User: The target is the cleaved adhesin domain-containing protein from a Chitinophagaceae bacterium.

Target sequence: MQKYMLLYFFLIVSTYCSAQGKYAGTKKGLIGTTYLDSKNIPGLEGWEFQSGSVISPLDDPEMIIADVFRGGSTWICFFSIKEDTALDSQRIIDVLEVKNVMKGWQLYTTSCRHNRVENVEIIALVKWSPTQEFLKPAKQAWRFNRDKRRFEIISVKGVYCINEGLD

Starting minibinder sequence: MSFLRYAAASLDDPSSREALRRAAELRRDDPQLRHYRPERAVAFRYGGVEYVFALYVSRRGRTDKTYVFRADTGNPVYYR

Modelled complex:
């Protein structure tokens, strides 16, 4: 009894430590993988789902999805596709990894604008506020290039995000 | 896109109490929905699977979120 309880405890602790030790450097292993549950992705055990959205037009036969996760001070956004909206599964096309994000800052997608024009392909690092309708300025900004199927760095000038849910 | 058209057609039905309950359960587990409340929800079947089409709205209705999720798992297959 006591011998097996100690072994069981050791295994649980080892698993937990291994999961937390994977917060950084998982980007390369994610591209091309398939996931079923946007909140429970293999390789992101212990990471927290923050936000996500289908960003493709409603009548587009190929759905493009942006999902954002946080692991400690590291934030990951990845874009995924699926060809049949009835299926649970998506395949990761590209991953944006942002390390050393300060407390109070967040990686925003889908609600961002450039010079007052909404662009669902913009990803921005903004400081969250419980009271501000517009989250600006962006500290860093990217765009998902759908033609090249990859993230690209863009200027932060004129980039801001809408604080969703705040009325 | 036959799935999303089929799902959208289900919104002609009034919200059901059970679908709204499932939408509220999903809201509790999804940090993206923290500041939203379910306003409409209907269940529909497609390909032998039951789904819930749920509309969530912010407090004053200024912003919204649309989800379609499997009723049995709560896994979203569409979210915007």
């Amino acid at each position: 009894m006591q011998k097996y309880m100690l072994l069981y405890f050791f295994l649980i602790v080892s698993t937990y430590c291994s999961a937390q030790g994977k917060y950084a450097g998982t980007k390369k292993g994610l591209i091309g993988t398939t996931y079923l549950d946007s909140k429970n992705i293999p390789g992101l055990e212990g990471w927290e789902f923050q936000s996500g959205s289908v960003i493709s037009p409603l009548d587009d036969p190929e759905m493009i999805i942006a999902d954002v996760f946080r692991g400690g001070s590291t934030w990951i956004c990845f874009f995924s596709i699926k060809e049949d909206t009835a299926l649970d599964s998506q395949r990761i096309i590209d991953v944006l990894e942002v390390k050393n994000v300060m407390k109070g800052w967040q990686l925003y997608t889908t609600s961002c604008r450039h010079n007052r024009v909404e662009n669902v392909e913009i990803i921005a690092l903004v400081k969250w506020s419980p009271t501000q309708e517009f989250l600006k300025p962006a500290k860093q900004a990217w765009r998902f290039n759908r033609d090249k199927r990859r993230f690209e760095i863009i200027s932060v000038k004129g980039v801001y995000c809408i604080n969703e849910g705040l009325d | 896109m036959s799935f999303l058209r089929y799902a959208a057609a289900s919104l002609d039905d009034p919200s059901s109490r059970e679908a709204l309950r499932r939408a509220a359960e999903l809201r509790r587990d999804d940090p993206q929905l923290r500041h939203y409340r379910p306003e409409r929800a209907v269940a529909f079947r497609y390909g032998g699977v039951e789904y819930v089409f749920a509309l969530y709205v912010s407090r004053r209705g200024r912003t919204d979120k649309t989800y379609v999720f499997r009723a049995d798992t709560g896994n979203p297959v569409y979210y915007r």

Advisor: All structures and binding outcomes here are computed, not measured.

User: Binder Phe3, in the first helix, has no steady target contact. Is predicted binding lower or higher after Phe3Leu?

Advisor: Neither; essentially the same. Leucine rests against target Leu87, but that hydrophobic contact brings no evident gain. The starting design remains the running best.

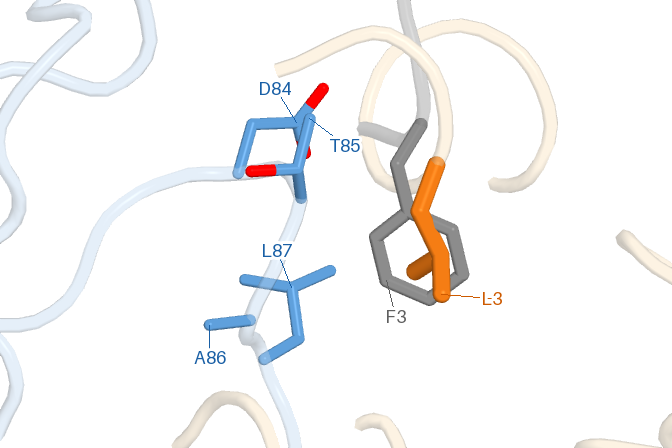
Phe3Leu near target Asp84 and Leu87, with the old side chain gray, the new one orange and target residues blue. Here and below, any dashes link polar atoms that lie close in one sampled model; the description keeps to bonds found in a majority of the models.

User: Binder loop residue Gln32 touches target Ser51 and hydrogen-bonds to Gly52's backbone, while strand residue Tyr78 lies against target Val54 and Leu58. In the binder's loops, Met1 has no steady contact and Asn75 only grazes the target. Does Met1Arg/Gln32Met/Asn75Glu/Tyr78Trp damage the interface?

Advisor: Yes, predicted binding suffers badly, so it is dropped. Trp78 and Met32 add contacts with target Met63 and Phe49 respectively, while Arg1 and Glu75 make no steady ones. Methionine loses glutamine's hydrogen bond, a possible cost, though no mutation is isolated.

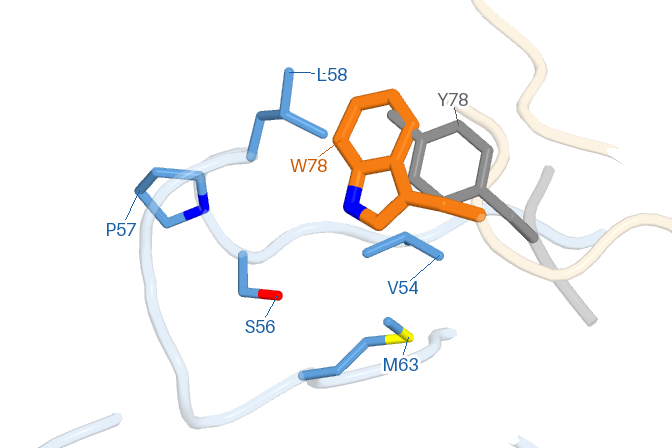
Tyr78Trp beside target Val54, Leu58 and Met63.

User: In one binder loop, Ser58 touches target Gly165 and hydrogen-bonds to Asp167, and Thr63 bonds to target Gly165's backbone. Binder Ser2 and Phe53 lack steady contacts. Is Ser2Thr/Phe53Ala/Ser58Thr/Thr63Tyr worse at binding than the running best?

Advisor: No, it is predicted to be better, and becomes the running best. Tyr63 lies against target Ile162, Glu164 and Asp167 and hydrogen-bonds to Glu133. Thr58 keeps the bond to target Asp167 and reaches Glu164; Thr2 and Ala53 make no steady contact. Broader coverage of the target's C-terminal end may explain the gain, but the mutations share the credit.

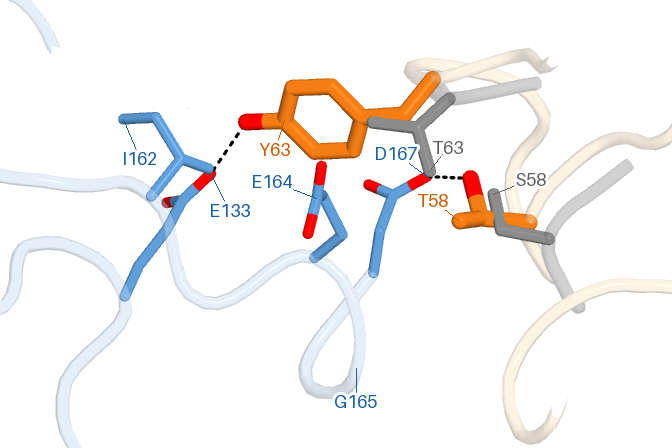
Thr63Tyr and Ser58Thr with target Glu133, Ile162, Glu164 and Asp167.

User: Binder Phe3 now touches target Leu87, Pro31 touches target Phe49, and Lys65 grazes target Glu164. Binder loop residue Arg62 forms a salt bridge with target Glu133 and contacts Asp167. Is complex formation favoured or disfavoured by Phe3Leu/Pro31Ala/Arg62Ile/Lys65Leu?

Advisor: Disfavoured, in the prediction, so the running best stands. Leu3's backbone bonds to target Asp84, Ala31 only brushes target Phe49, and Leu65 has no steady contact. Ile62 keeps target Asp167 but loses the salt bridge. Removing two positive charges beside an acidic patch may contribute.

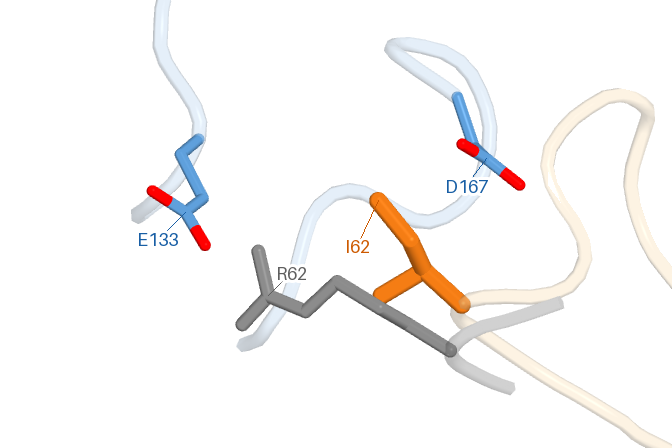
Arg62Ile near target Glu133 and Asp167.

User: Binder Arg60 pairs backbones with target Asp167, in the loop where Arg62 and Tyr63 bond to target Glu133. Binder Phe3 touches target Leu87. Should I expect Phe3Gln/Arg60His/Arg62Leu/Tyr63Phe to leave binding intact, or change it?

Advisor: Change it, much for the worse in the prediction, and it is discarded. No reliable bound arrangement emerges. Losing two arginines and a hydroxyl could disrupt the loop's polar contacts, but that is an inference from chemistry alone.

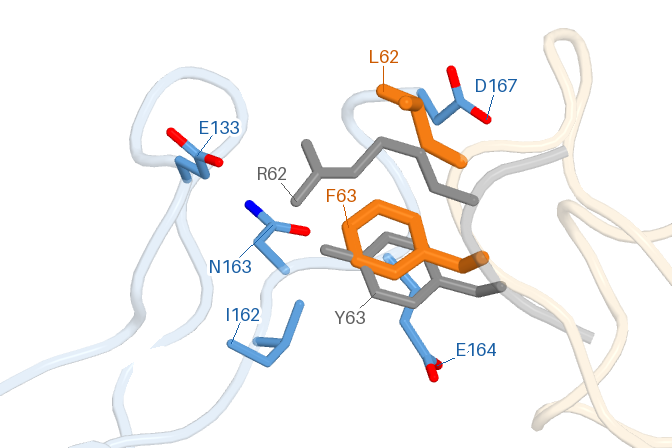
Tyr63Phe and Arg62Leu near target Glu133, Ile162, Glu164 and Asp167.

User: Should Arg62His alone be avoided, given arginine's contacts with target Glu133 and Asp167?

Advisor: Not necessarily; it is predicted to be neutral, leaving the running best unchanged. Histidine loses the salt bridge but keeps the backbone bond to target Asp167 and adds another hydrogen bond to it. The bridge therefore seems dispensable, at least with this polar replacement.

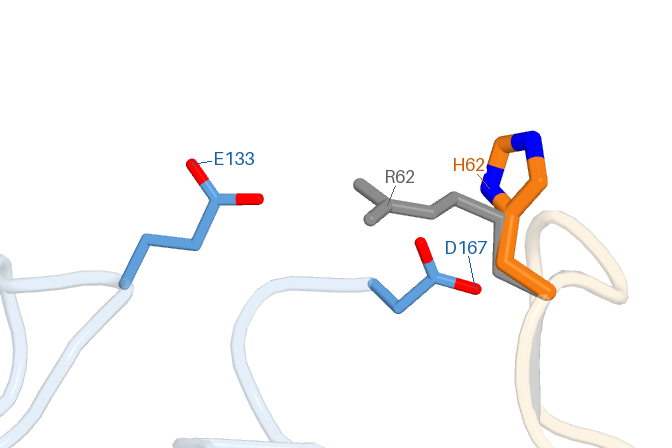
Arg62His beside target Glu133 and Asp167.

User: Binder Arg60 lies against target Asp167, their backbones hydrogen-bonded. Is predicted binding lower or higher after Arg60Gln?

Advisor: Neither; about the same, so arginine stays. Glutamine still touches target Asp167, without the backbone bond. Neither that bond nor this charge appears essential on its own.

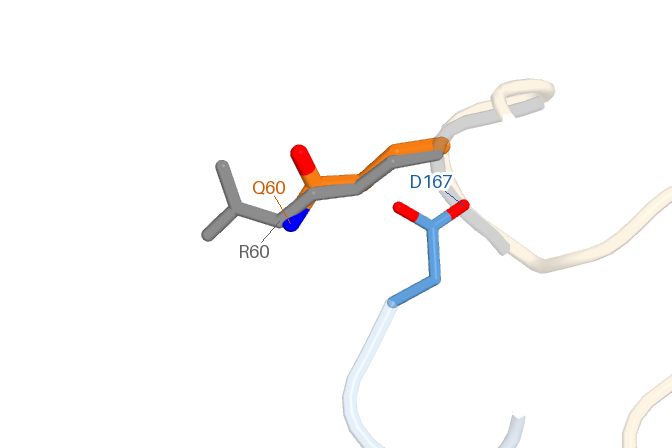
Arg60Gln next to target Asp167.

User: Binder Tyr78, in the C-terminal strand, touches target Val54. Does Tyr78Val damage the interface?

Advisor: No, predicted binding holds, and the running best is retained. Valine also touches target Val54, so a small, strand-friendly hydrophobic side chain appears sufficient. Elsewhere, binder Thr2 gains contacts with target Leu58, Asp59 and Pro61.

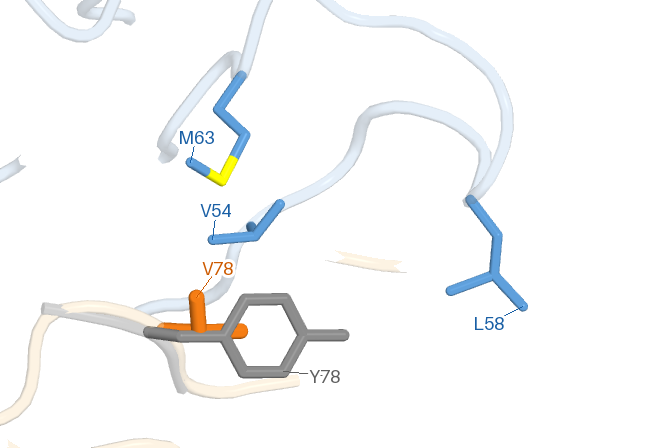
Tyr78Val with target Val54, Leu58 and Met63.

User: Binder Met1, at the chain's tip, has no steady target contact. Is Met1Val worse at binding than the running best?

Advisor: No, it is predicted to be equivalent and is not carried forward. Valine makes no steady contact either, which probably explains the indifference.

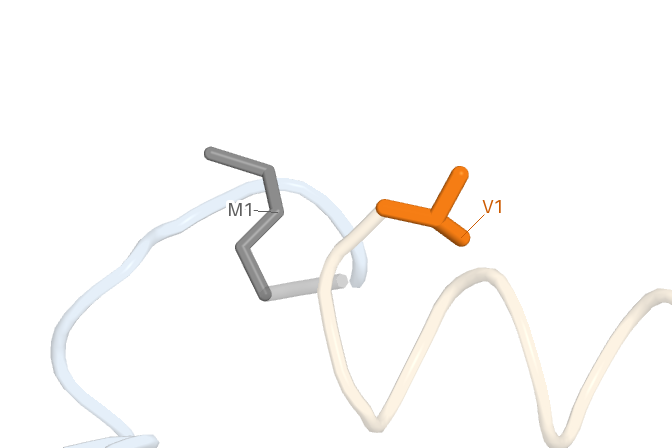
Met1Val, with the old binder laid onto the new pose and no target residue close enough to draw.

User: Binder Arg60 and Arg62 contact target Asp167, with Arg62 also bridging to Glu133. In the binder's strand, Val77 touches target Leu87 and bonds through its backbone to Lys82, and Tyr78 touches target Val54. Is complex formation favoured or disfavoured by Arg60Gln/Arg62Ala/Val77Thr/Tyr78Met?

Advisor: Strongly disfavoured, by prediction, so it is set aside. Gln60 and Ala62 keep target Asp167, but the salt bridge goes. Thr77 only skims the target, while Met78 touches target Gly52 and Ser53 and pairs backbones with Val54. Those are binder Tyr79's contacts in the starting design, suggesting the strand has slipped by one residue, though the responsible mutation is unclear.

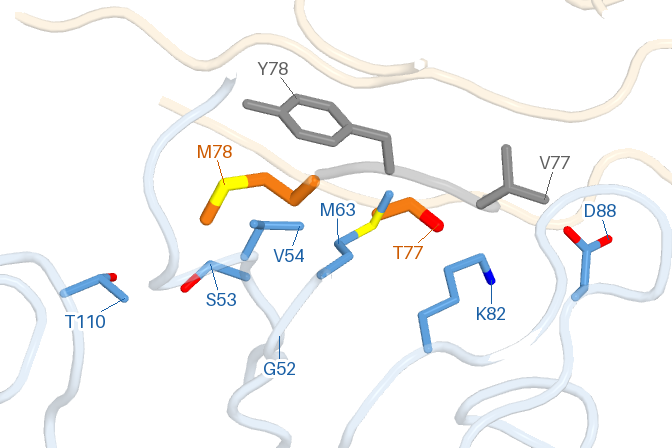
Val77Thr and Tyr78Met near target Gly52, Ser53, Val54 and Lys82.

User: Binder helix residue Leu4 touches target Leu58 and Met63, and loop residue Tyr36 hydrogen-bonds to target Glu164. Binder Arg62 and Tyr63 both engage target Glu133 and Asp167. Should I expect Leu4Tyr/Tyr36Phe/Arg62Asn/Tyr63Leu to leave binding intact, or change it?

Advisor: Change it, with a large predicted loss, so the running best stands. The binder shifts position. Tyr4 keeps only target Leu58, Phe36 touches target Glu164 without bonding, Asn62 grazes target Glu133, and Leu63 keeps only target Ile162 and Glu164. Binder Thr58 also loses its bond to target Asp167. The combined loss of polar anchors is a plausible cause.

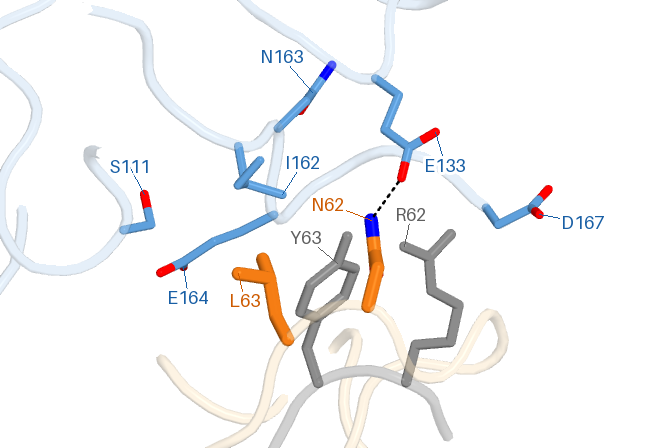
Tyr63Leu and Arg62Asn near target Glu133, Ile162, Glu164 and Asp167.

User: Binder loop residue Asp30 only brushes target Phe49. Should Asp30Met be avoided?

Advisor: Yes, predicted binding drops, so aspartate stays. Methionine merely grazes target Lys39. The contacts do not explain the drop; aspartate might help shape the binder's loop.

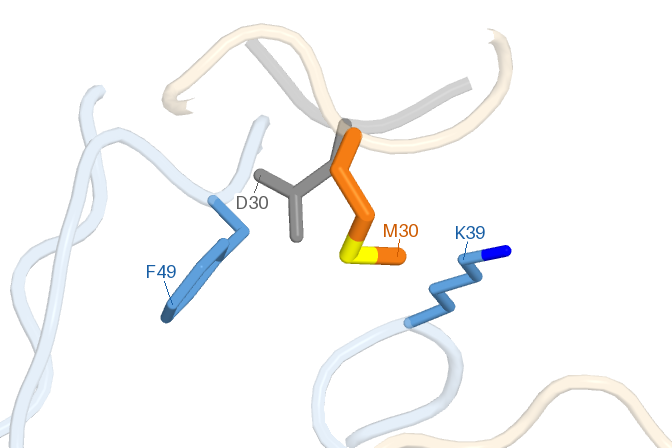
Asp30Met near target Lys39 and Phe49.

User: Binder Leu4 rests on target Leu58 and Met63. Is predicted binding lower or higher after Leu4Ala alone?

Advisor: Higher, making this the running best. Alanine keeps only target Leu58, while binder Thr2 bonds to that residue's backbone and touches target Asp59 and Pro61. A smaller side chain may let the helix settle better. Similar Thr2 contacts also appear in designs that do not improve, so they cannot be the whole explanation.

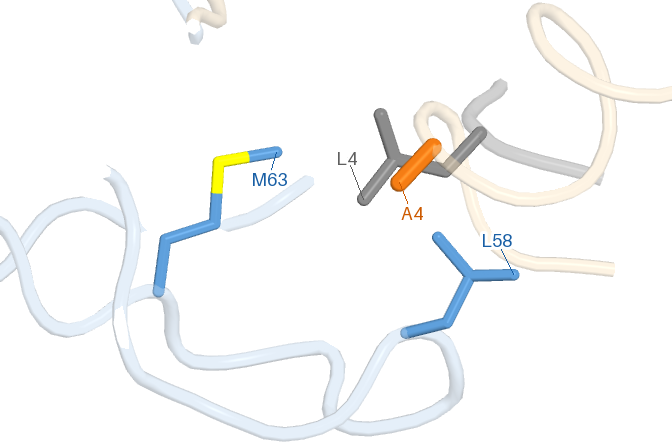
Leu4Ala beside target Leu58 and Met63.

User: Binder Arg80, ending the strand, hydrogen-bonds to target Ser56's backbone. Does Arg80Lys damage the interface?

Advisor: No, predicted binding holds, and arginine is kept. Lysine preserves the bond and touches target Val54, so either long, basic side chain seems to serve.

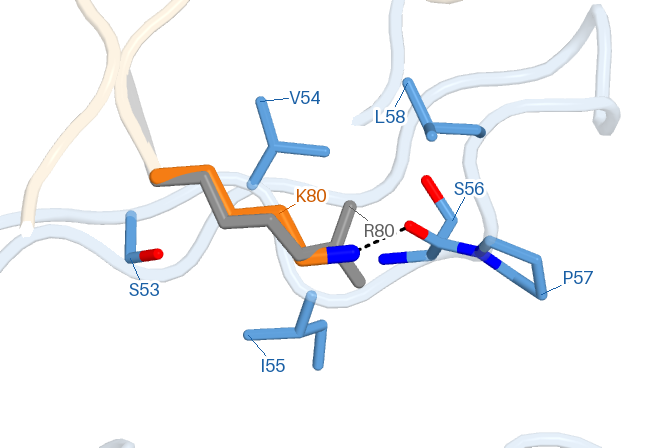
Arg80Lys with target Val54 and Ser56.

User: Binder Tyr63 covers target Ile162, Glu164 and Asp167, Arg70 forms a salt bridge with target Asp88, and Arg80 bonds to target Ser56. Binder Tyr79 touches target Gly52, Ser53 and Ile65, hydrogen-bonds to Asp67 and pairs backbones with Val54. Is Tyr63Lys/Arg70Asn/Tyr79Trp/Arg80Ile worse at binding than the running best?

Advisor: Yes, it is predicted to be far worse, and is dropped. The binder has no dependable placement on the target. Altering several anchors together probably explains this, but none can be singled out.

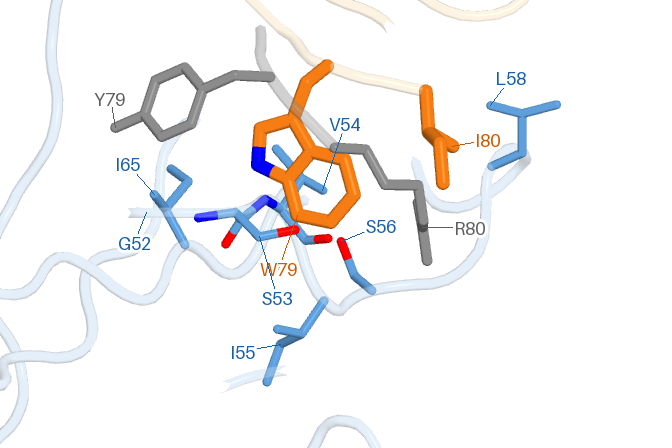
Tyr79Trp and Arg80Ile, laid onto the earlier design's pose, near target Gly52, Val54, Ser56 and Ile65.

User: Which design is best overall, and what does this target want?

Advisor: The best carries Ser2Thr/Leu4Ala/Phe53Ala/Ser58Thr/Thr63Tyr. It is predicted to bind far better than the start, with a confidently modelled interface.

Its sequence: MTFARYAAASLDDPSSREALRRAAELRRDDPQLRHYRPERAVAFRYGGVEYVAALYVTRRGRYDKTYVFRADTGNPVYYR

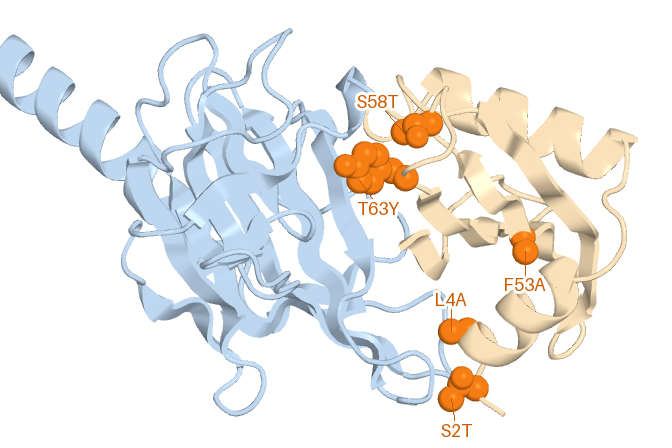
The whole final complex, with the target pale blue, the binder pale orange and side chains that differ from the start as orange spheres.

The predictions favour three contact regions. First, the binder's C-terminal strand pairs with target Val54, with Tyr79 bonding to target Asp67, a hydrophobic tyrosine or valine at 78, and arginine or lysine at 80. Nearby, binder Arg70 bridges to target Asp88.

Second, the binder's loop meets the acidic patch of target Glu133, Glu164 and Asp167. The favoured combination has Thr58, Tyr63 and polar residues at 60 and 62, where glutamine and histidine respectively are tolerated singly. Binder Tyr36 and Lys65 add polar contacts with target Glu164.

Third, the binder's N-terminal helix sits against target Leu58, where alanine at 4 is favoured over leucine.

The predictions argue against methionine at binder position 30, combinations that disturb the strand pairing, and removing several polar anchors at once. Extra hydrophobic contact alone is no guarantee of better predicted binding.